# Redesigning a Minibinder for an Azospirillum Host Attachment Protein

The target was the host attachment protein from Azospirillum.

Target sequence: MHRPANLWIVLADEAGARLLRHRSCHPGRFEPLACACPEEDAPVDDGHDTGSCALLPRPTAPTSITQIAGIVNEAAALGLFDGLMLVAPPPTLGLLRRALRPAAGVCAIREEARNLLALPEPARAARLATLLRHR

Starting minibinder: SLRKIVEALRRRLGPDASAKDIVTAMVIDFAFGRLVSEEYEGLSPEEAREKHRRLLRELLAEEAAARQ

Predicted starting complex, target first:
């Protein structure tokens, strides 16, 4: 069980997605590369507005997935990483899998059905380090 | 202007940044609309993306040749 020299990790859930890099020369260090969090688009202004534009919250998770997937697919085509790991709840993994079909043709993809974005940063890093040791 | 982008990234990333590090930053900055250059002016989003890919491949190829 050998870790790739340059691993890219996608963490995602309904709220957003993050892209991290782990290099085998710096074990236990997870470098943030990108964060795709949907912007809050709720039109909140003064109290006189009738609020008709606040009736439907905007869907945000598919936009975050599309943005991160575009980055990963481009990077895969350019050979910027040696392995890819997806860490997300099962519905989000399904979205990622479909969006990352180009990257799947270039490198092996490891999937972990967990929501690590719900964890504070130190716990997240510890869980990632544990995942990398097991497999 | 490609040289200016690369020089700015090298200052930001440090003197030890590899071409792959620079290209990684360009891919990410381009995706978030942070990569501003004359190279992309007047192009459709698809045209800009194709030109962007071509430039990045050229940078990587130059580094590979220099290592020979």
């Amino acid at each position: 069980m050998h870790r790739p020299a340059n691993l890219w990790i996608v963490l995602a859930d309904e709220a957003g997605a993050r892209l991290l890099r782990h290099r085998s020369c710096h074990p236990g260090r997870f470098e943030p590369l990108a964060c795709a969090c949907p912007e809050e688009d709720a039109p909140v202004d003064d109290g006189h507005d009738t609020g008709s534009c606040a009736l439907l919250p905007r869907p945000t998770a598919p936009t975050s997935i599309t943005q991160i997937a575009g980055i990963v697919n481009e990077a895969a085509a350019l050979g910027l990483f040696d392995g890819l790991m997806l860490v997300a709840p099962p519905p989000t993994l399904g979205l990622l899998r479909r969006a990352l079909r180009p990257a799947a043709g270039v490198c092996a993809i490891r999937e972990e059905a967990r929501n690590l974005l719900a964890l504070p940063e130190p716990a997240r890093a510890a869980r990632l380090a544990t995942l990398l040791r097991h497999r | 202007s490609l040289r200016k982008i690369v020089e700015a990234l090298r200052r930001r990333l440090g003197p030890d940044a590899s071409a792959k590090d620079i290209v990684t930053a360009m891919v990410i900055d381009f995706a978030f609309g942070r990569l501003v250059s004359e190279e992309y002016e007047g192009l459709s989003p698809e045209e800009a993306r194709e030109k962007h890919r071509r430039l990045l491949r050229e940078l990587l190829a130059e580094e590979a040749a220099a290592r020979q």

The structures and outcomes that follow were predicted by computer, not measured, and real binding may differ.

## Helix 2 and its neighbours

The first variant combined I28V and A31G in the binder's second helix, and it was predicted to bind more weakly than the starting design. I28 had rested against the target's L33, and A31 against the target's I71. The binder settled into a different position, where V28 reached the target's W8, L33 and I71 but G31 touched nothing consistently. Next door, the binder's F32 let go of the target's A34 and I71. Both swaps removed carbon from a hydrophobic surface, and glycine also loosens helices, so either could have been responsible.

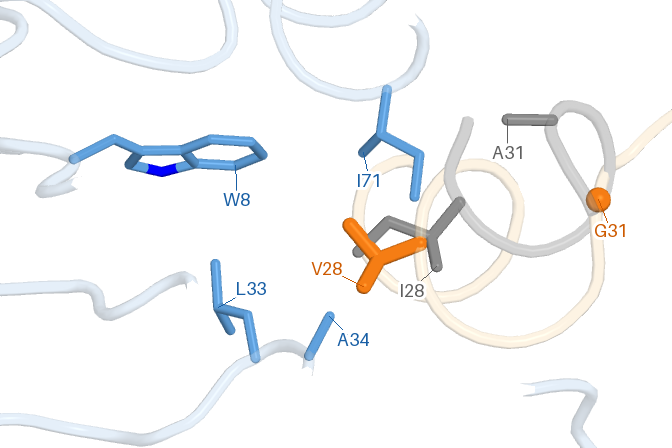
I28V and A31G near the target's W8, L33, A34 and I71, with the old binder overlaid on the new pose, old side chains in gray, new ones in orange and target residues in blue. In every panel, a dashed line is a polar contact in that particular model; the text goes by what most predictions agree on, which may be fewer bonds.

Next came R53A and R57K in helix 3, and the modelled interface was about as good as before. R53 had formed a salt bridge with the target's E74, and R57 had leaned on the target's L78. Neither replacement kept a contact. How could a salt bridge go at so little cost? The binder's H52 picked up a hydrogen bond to E74, which may have compensated. The starting design remained the current lead.

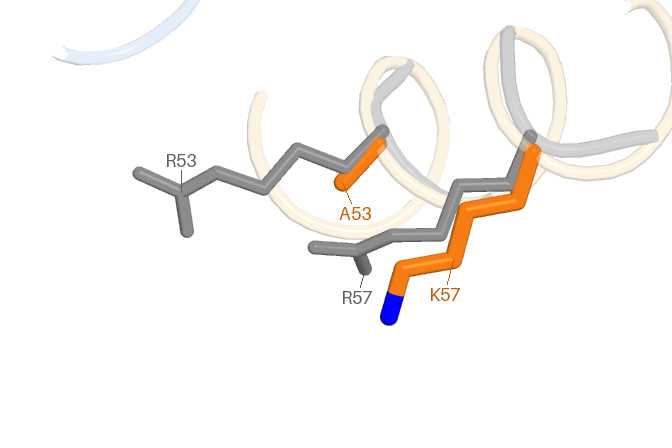
R53A and R57K, with the old binder overlaid on the new pose and no target residue near enough to draw.

With D21A and V27I, predicted binding was again essentially unchanged, and neither swap was kept. Alanine gave up the salt bridges from the binder's D21 to the target's R21 and R23. Meanwhile, the larger I27 held valine's contacts with the target's I71 and E74 and added A75. Perhaps a loss and a gain cancelled, or perhaps neither mattered much.

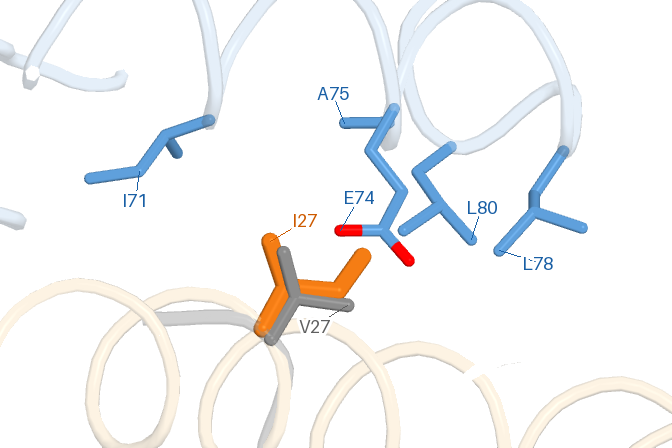
V27I with the target's I71, E74, A75, L78 and L80, the old binder overlaid on the new pose.

The pair D21Q and I28G was expected to hurt badly. No reliable placement of the binder emerged, so there were no new contacts to inspect. We had just seen a variant manage without D21's charge, which made I28G the likelier cause: it stripped away the side chain facing the target's L33 and put a flexible residue in mid-helix.

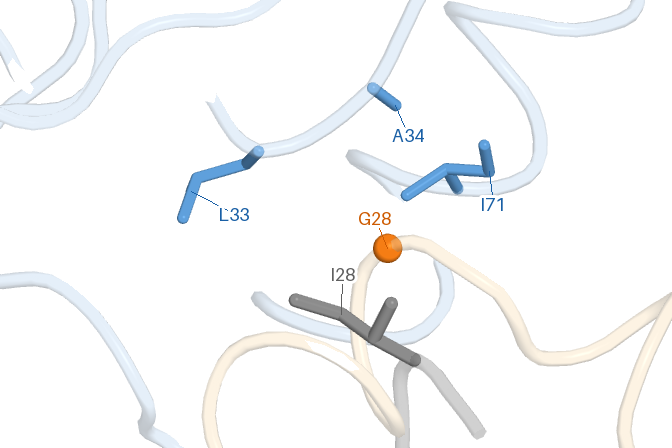
I28G with the target's L33, A34 and I71.

Then came D16E and A25R, and the modelled interface improved. Binder position 16, in a loop, stayed clear of the target before and after. On helix 2, A25 had made no lasting contact, but the long arginine reached the backbone of the target's L33 and formed a hydrogen bond. The edge of a strand can offer unpaired backbone oxygens to such a donor, so this was a plausible explanation, although the swaps were not separated. This variant became the current lead.

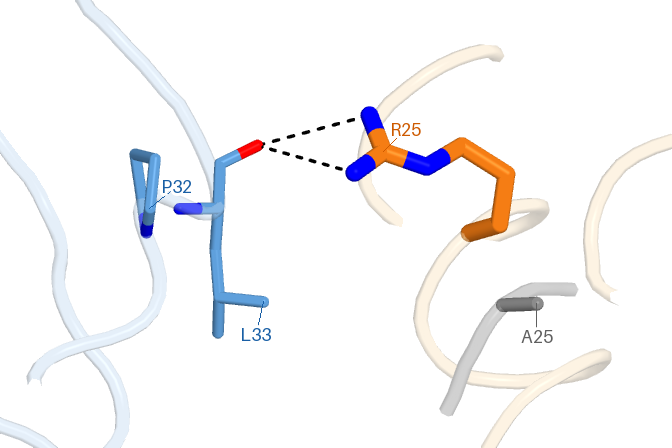
A25R with the target's P32 and L33.

A variant carrying R12E, R25A and A31P was predicted to bind more weakly than that lead. Position 12, in helix 1, made no contact either way. A25 gave back the hydrogen bond to the target's L33, and P31 lost alanine's contact with the target's I71. The binder moved, and its F32 came away from the target's A34, Q67 and I71. Like glycine earlier, proline at 31 coincided with a dislodged F32, suggesting that this turn of helix needed to stay regular.

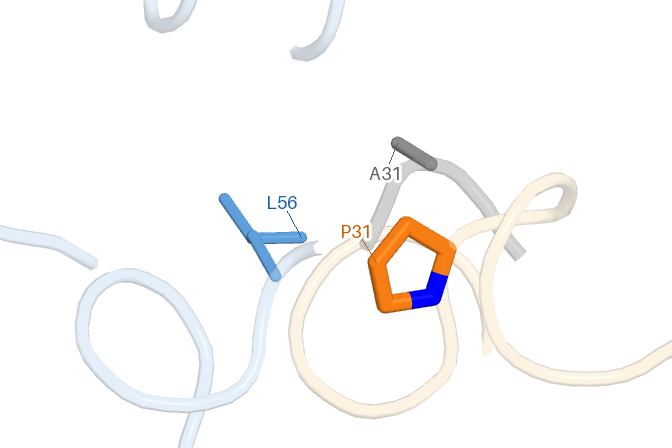
A31P with the target's L56, the old binder overlaid on the new pose.

Swapping in K20S and T24Y made the modelled interface deteriorate sharply. At the start of helix 2, K20 had lain along the target's L80 and hydrogen-bonded to the backbone of G79. The short serine only grazed L80. Y24 kept threonine's contact with the target's W8, and added L33 and a hydrogen bond to the backbone of S52. But the binder shifted, separating its R25 from the target's L33 backbone and its F32 from the target's A34. The bulky ring may have pushed the helix out of place, or the missing lysine may have let it slide.

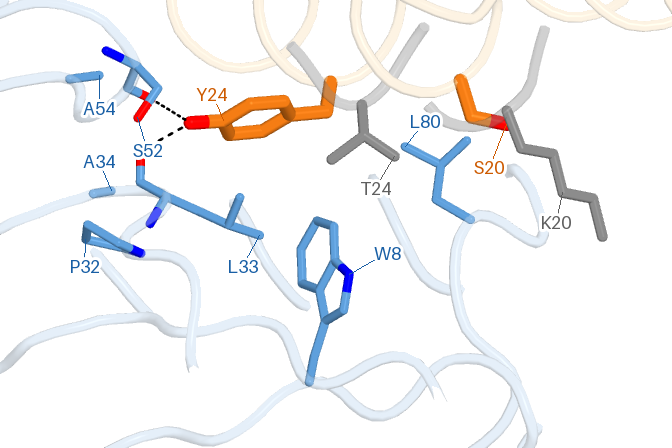
T24Y and K20S with the target's W8, P32, L33, A34, S52, A54 and L80.

## Helix 3 and the target's E74 to L80 stretch

P45E and E58Q, both in helix 3, left predicted binding about where it was. Neither position held on to the target before or after. The binder did shift, and its L60 slipped off the target's L78, a hint that this contact was dispensable. The current lead stayed.

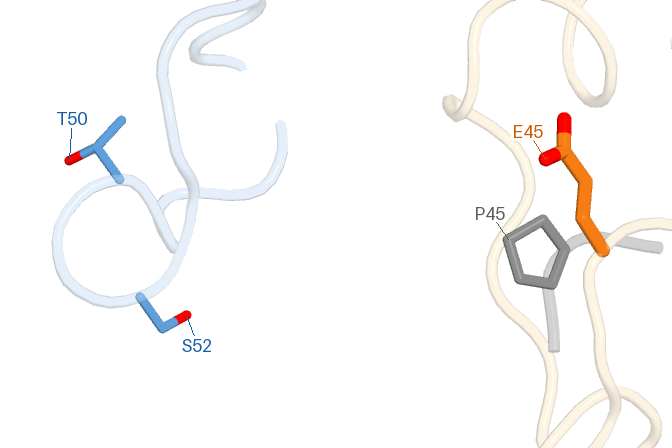
P45E with the target's T50 and S52.

The variant with V27P and L60W was expected to be a far weaker binder. V27 had sat against the target's I71 and E74, and L60 against its L78, but now the prediction could not settle on a trustworthy complex. Proline cannot donate the backbone hydrogen bond that a helix needs, so it may have distorted the middle of helix 2. Crowding by the large tryptophan was also possible.

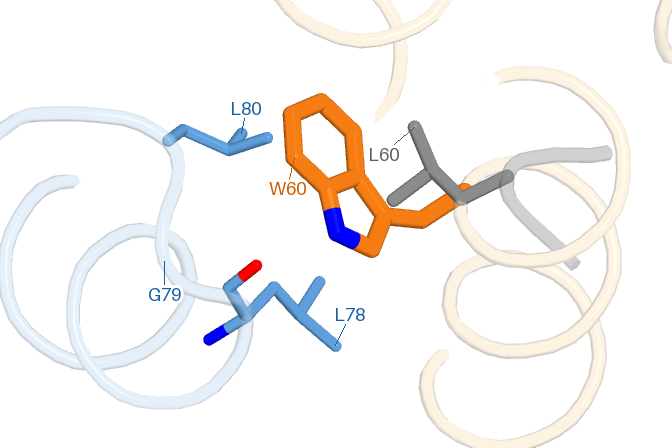
L60W with the target's L78, G79 and L80.

E46D together with L60I made no appreciable difference to predicted binding, and both were left behind. Position 46 stayed out of contact. I60 only brushed the target's L78 and L80, while the binder's R49 moved against the target's E74 and its R53 against L78. Helix 3 seemed able to share out its contacts in more than one way.

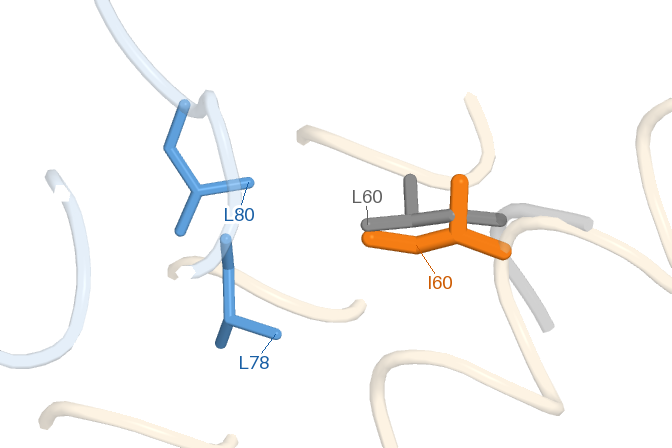
L60I with the target's L78 and L80.

For G33T and R53W, the prediction was weaker binding. Tryptophan spread over the target's E74, A77 and L78, but could not replace arginine's salt bridge to E74. T33, in the loop after helix 2, faintly touched the target's L55 and L56, and the binder changed position. Since an earlier variant had tolerated alanine at 53, lost charge alone was an incomplete explanation. The ring's bulk, or the loss of a glycine that let the loop turn, may have mattered.

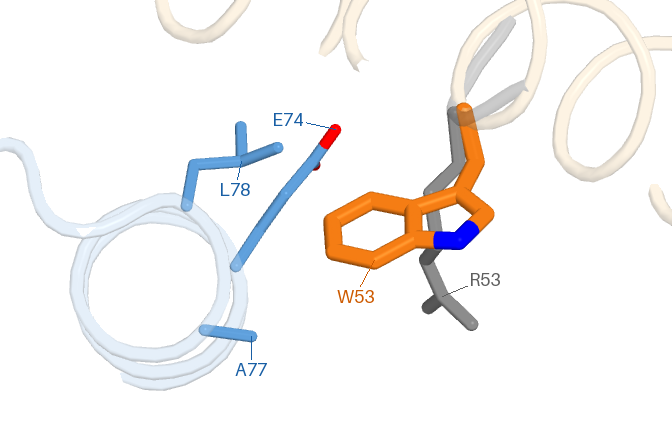
R53W with the target's E74, A77 and L78, the old binder overlaid on the new pose.

Under R25Y, R53H and L60Y, the modelled interface deteriorated. Y25 lay against the target's L33 without arginine's hydrogen bond. H53 hardly reached the target's E74, although the binder's H52 hydrogen-bonded to it. Y60 kept contact with the target's L78 and bonded to its backbone, but the binder's L56 lost L78, and its K20 lost the bond to the target's G79. The rings apparently disturbed more than they added, though no single swap could be blamed.

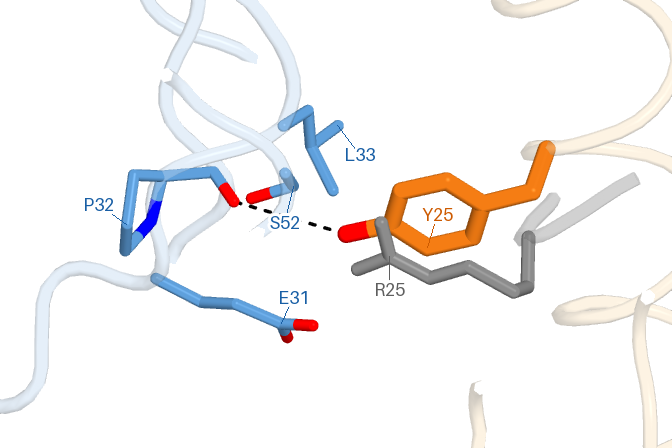
R25Y with the target's E31, P32, L33 and S52.

## The supporting scaffold and the F32 corner

K4R in helix 1 and Y40L in a loop were, as a pair, expected to help. Neither position touched the target in either form. The differences appeared on helix 3, where R53 gained contact with the target's L78, and R57 a hydrogen bond to the backbone of the target's A77. That bond had also turned up in variants predicted to be weaker, so the contacts did not fully explain the gain. This variant took over as the current lead.

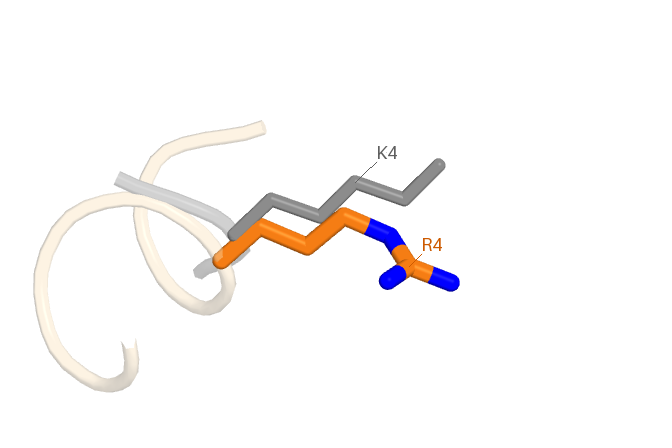
K4R, with no target residue near enough to draw.

I22V and E38P were predicted to bind about as tightly as the new lead, and were not carried forward. Neither site, one in helix 2 and one in a loop, engaged the target before or after. Loops often accommodate proline more readily than helices do, which may be why it was tolerated here.

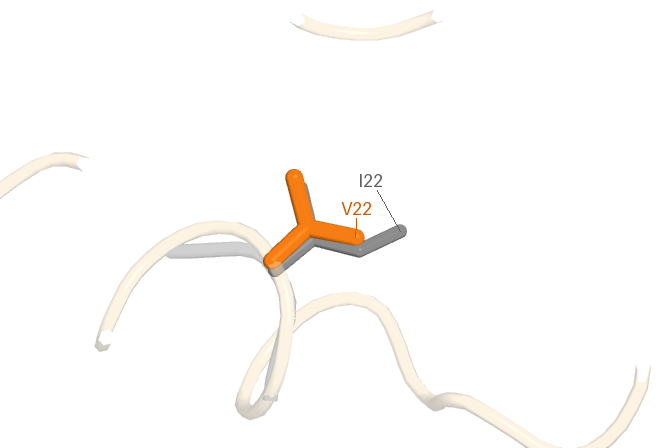
I22V, with no target residue near enough to draw.

With F32Y and R49D, we got a variant predicted to bind much more weakly. F32 had nestled against the target's A34, Q67 and I71. Tyrosine kept A34 and Q67 and hydrogen-bonded to the backbone of C35, but it lost I71 as the binder shifted. Satisfying the added hydroxyl may have drawn the ring off its hydrophobic seat. On helix 3, D49 lost arginine's light touch on the target's E74 and put a negative charge near that glutamate, another possible penalty.

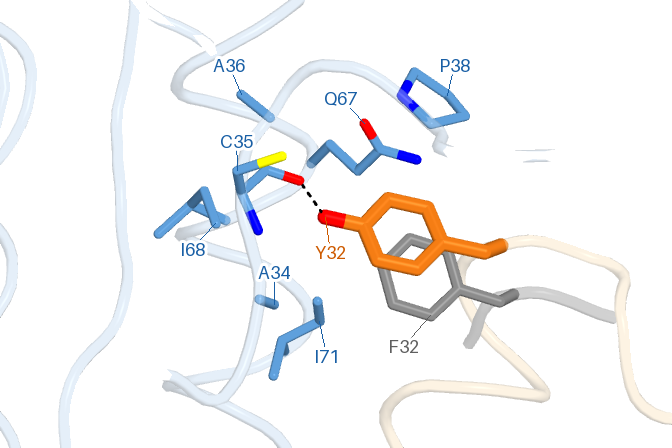
F32Y with the target's A34, C35, A36, P38, Q67, I68 and I71.

F32N and R53I were also expected to hurt, though less severely. The small, polar asparagine abandoned the target's A34, Q67 and I71 and only skimmed its R58 in a repositioned complex. I53 touched the target's E74 and L78, but without arginine's salt bridge or its contact with A77. Once again, a variant that separated binder position 32 from the target's I71 had fared poorly.

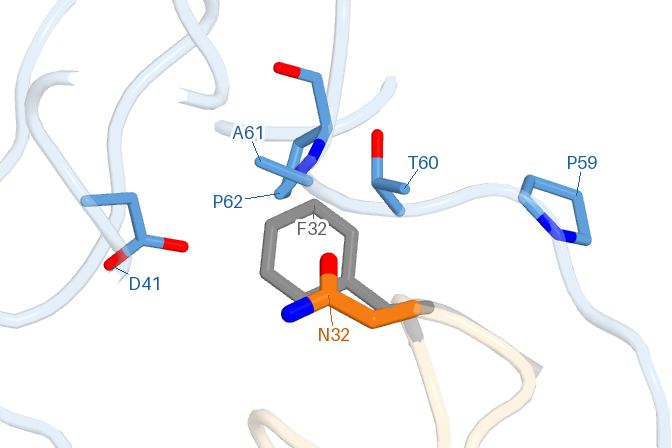
F32N with the target's D41, P59, T60, A61 and P62, the old binder overlaid on the new pose.

The variant with I5V, E50R and H52L was predicted to bind more tightly, and it became the current lead. None of these positions, 5 in helix 1 and the others in helix 3, contacted the target before or after. However, the binder's R49 now formed a salt bridge with the target's E74. One possibility is that replacing the neighbouring E50 freed R49 to reach across, but the swaps were not tested separately.

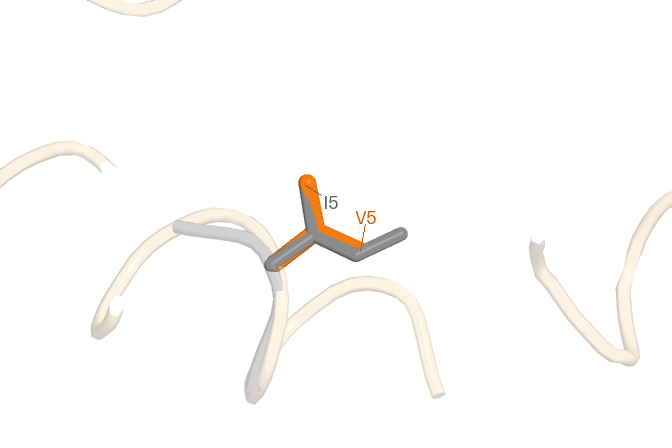
I5V, with no target residue near enough to draw.

## The whole interface

That last variant was the best overall. It carried K4R, I5V, D16E, A25R, Y40L, E50R and H52L, had a confidently modelled interface, and was expected to be a far stronger binder than the starting design.

Final minibinder: SLRRVVEALRRRLGPEASAKDIVTRMVIDFAFGRLVSEELEGLSPEEARRKLRRLLRELLAEEAAARQ

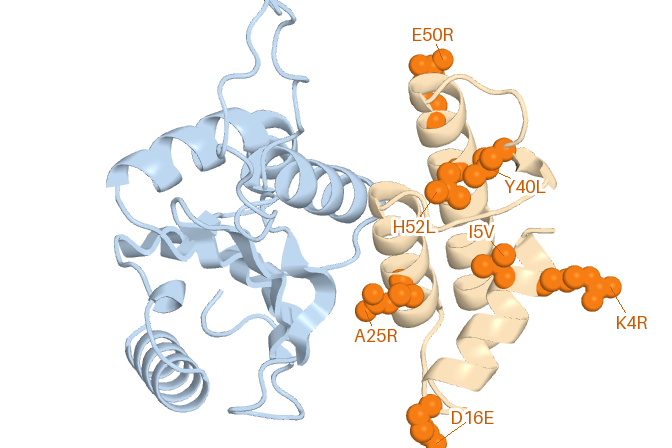
The final complex, with the target in pale blue, the binder in pale orange and side chains that differ from the start as orange spheres.

So what did this target want? The predictions favored an intact helix 2 laid across the target's hydrophobic W8, L33, A34, I71 and L80. On the binder, that meant compact V23 and T24, valine or isoleucine at 27, isoleucine at 28, a small alanine at 31 and phenylalanine at 32. Around them, the long donors K20 and R25 reached the target's backbone at G79 and L33. The salt bridge from the binder's D21 to the target's R21 appeared less essential.

On helix 3, the predictions favored arginines at 49 and 53 facing the target's E74, with L56, R57 and L60 covering its L78, though this side tolerated more change. Positions away from the target were worth varying too, since R25 was the only retained swap that made direct contact.

The things to avoid, with the caution that each was tested alongside other swaps, were glycine or proline within helix 2, a polar group at 32, a shortened side chain at 20, an acid at 49, and large rings at 24, 25, 53 or 60. In these predictions, a new contact was seldom worth having if it unseated the hydrophobic face of helix 2.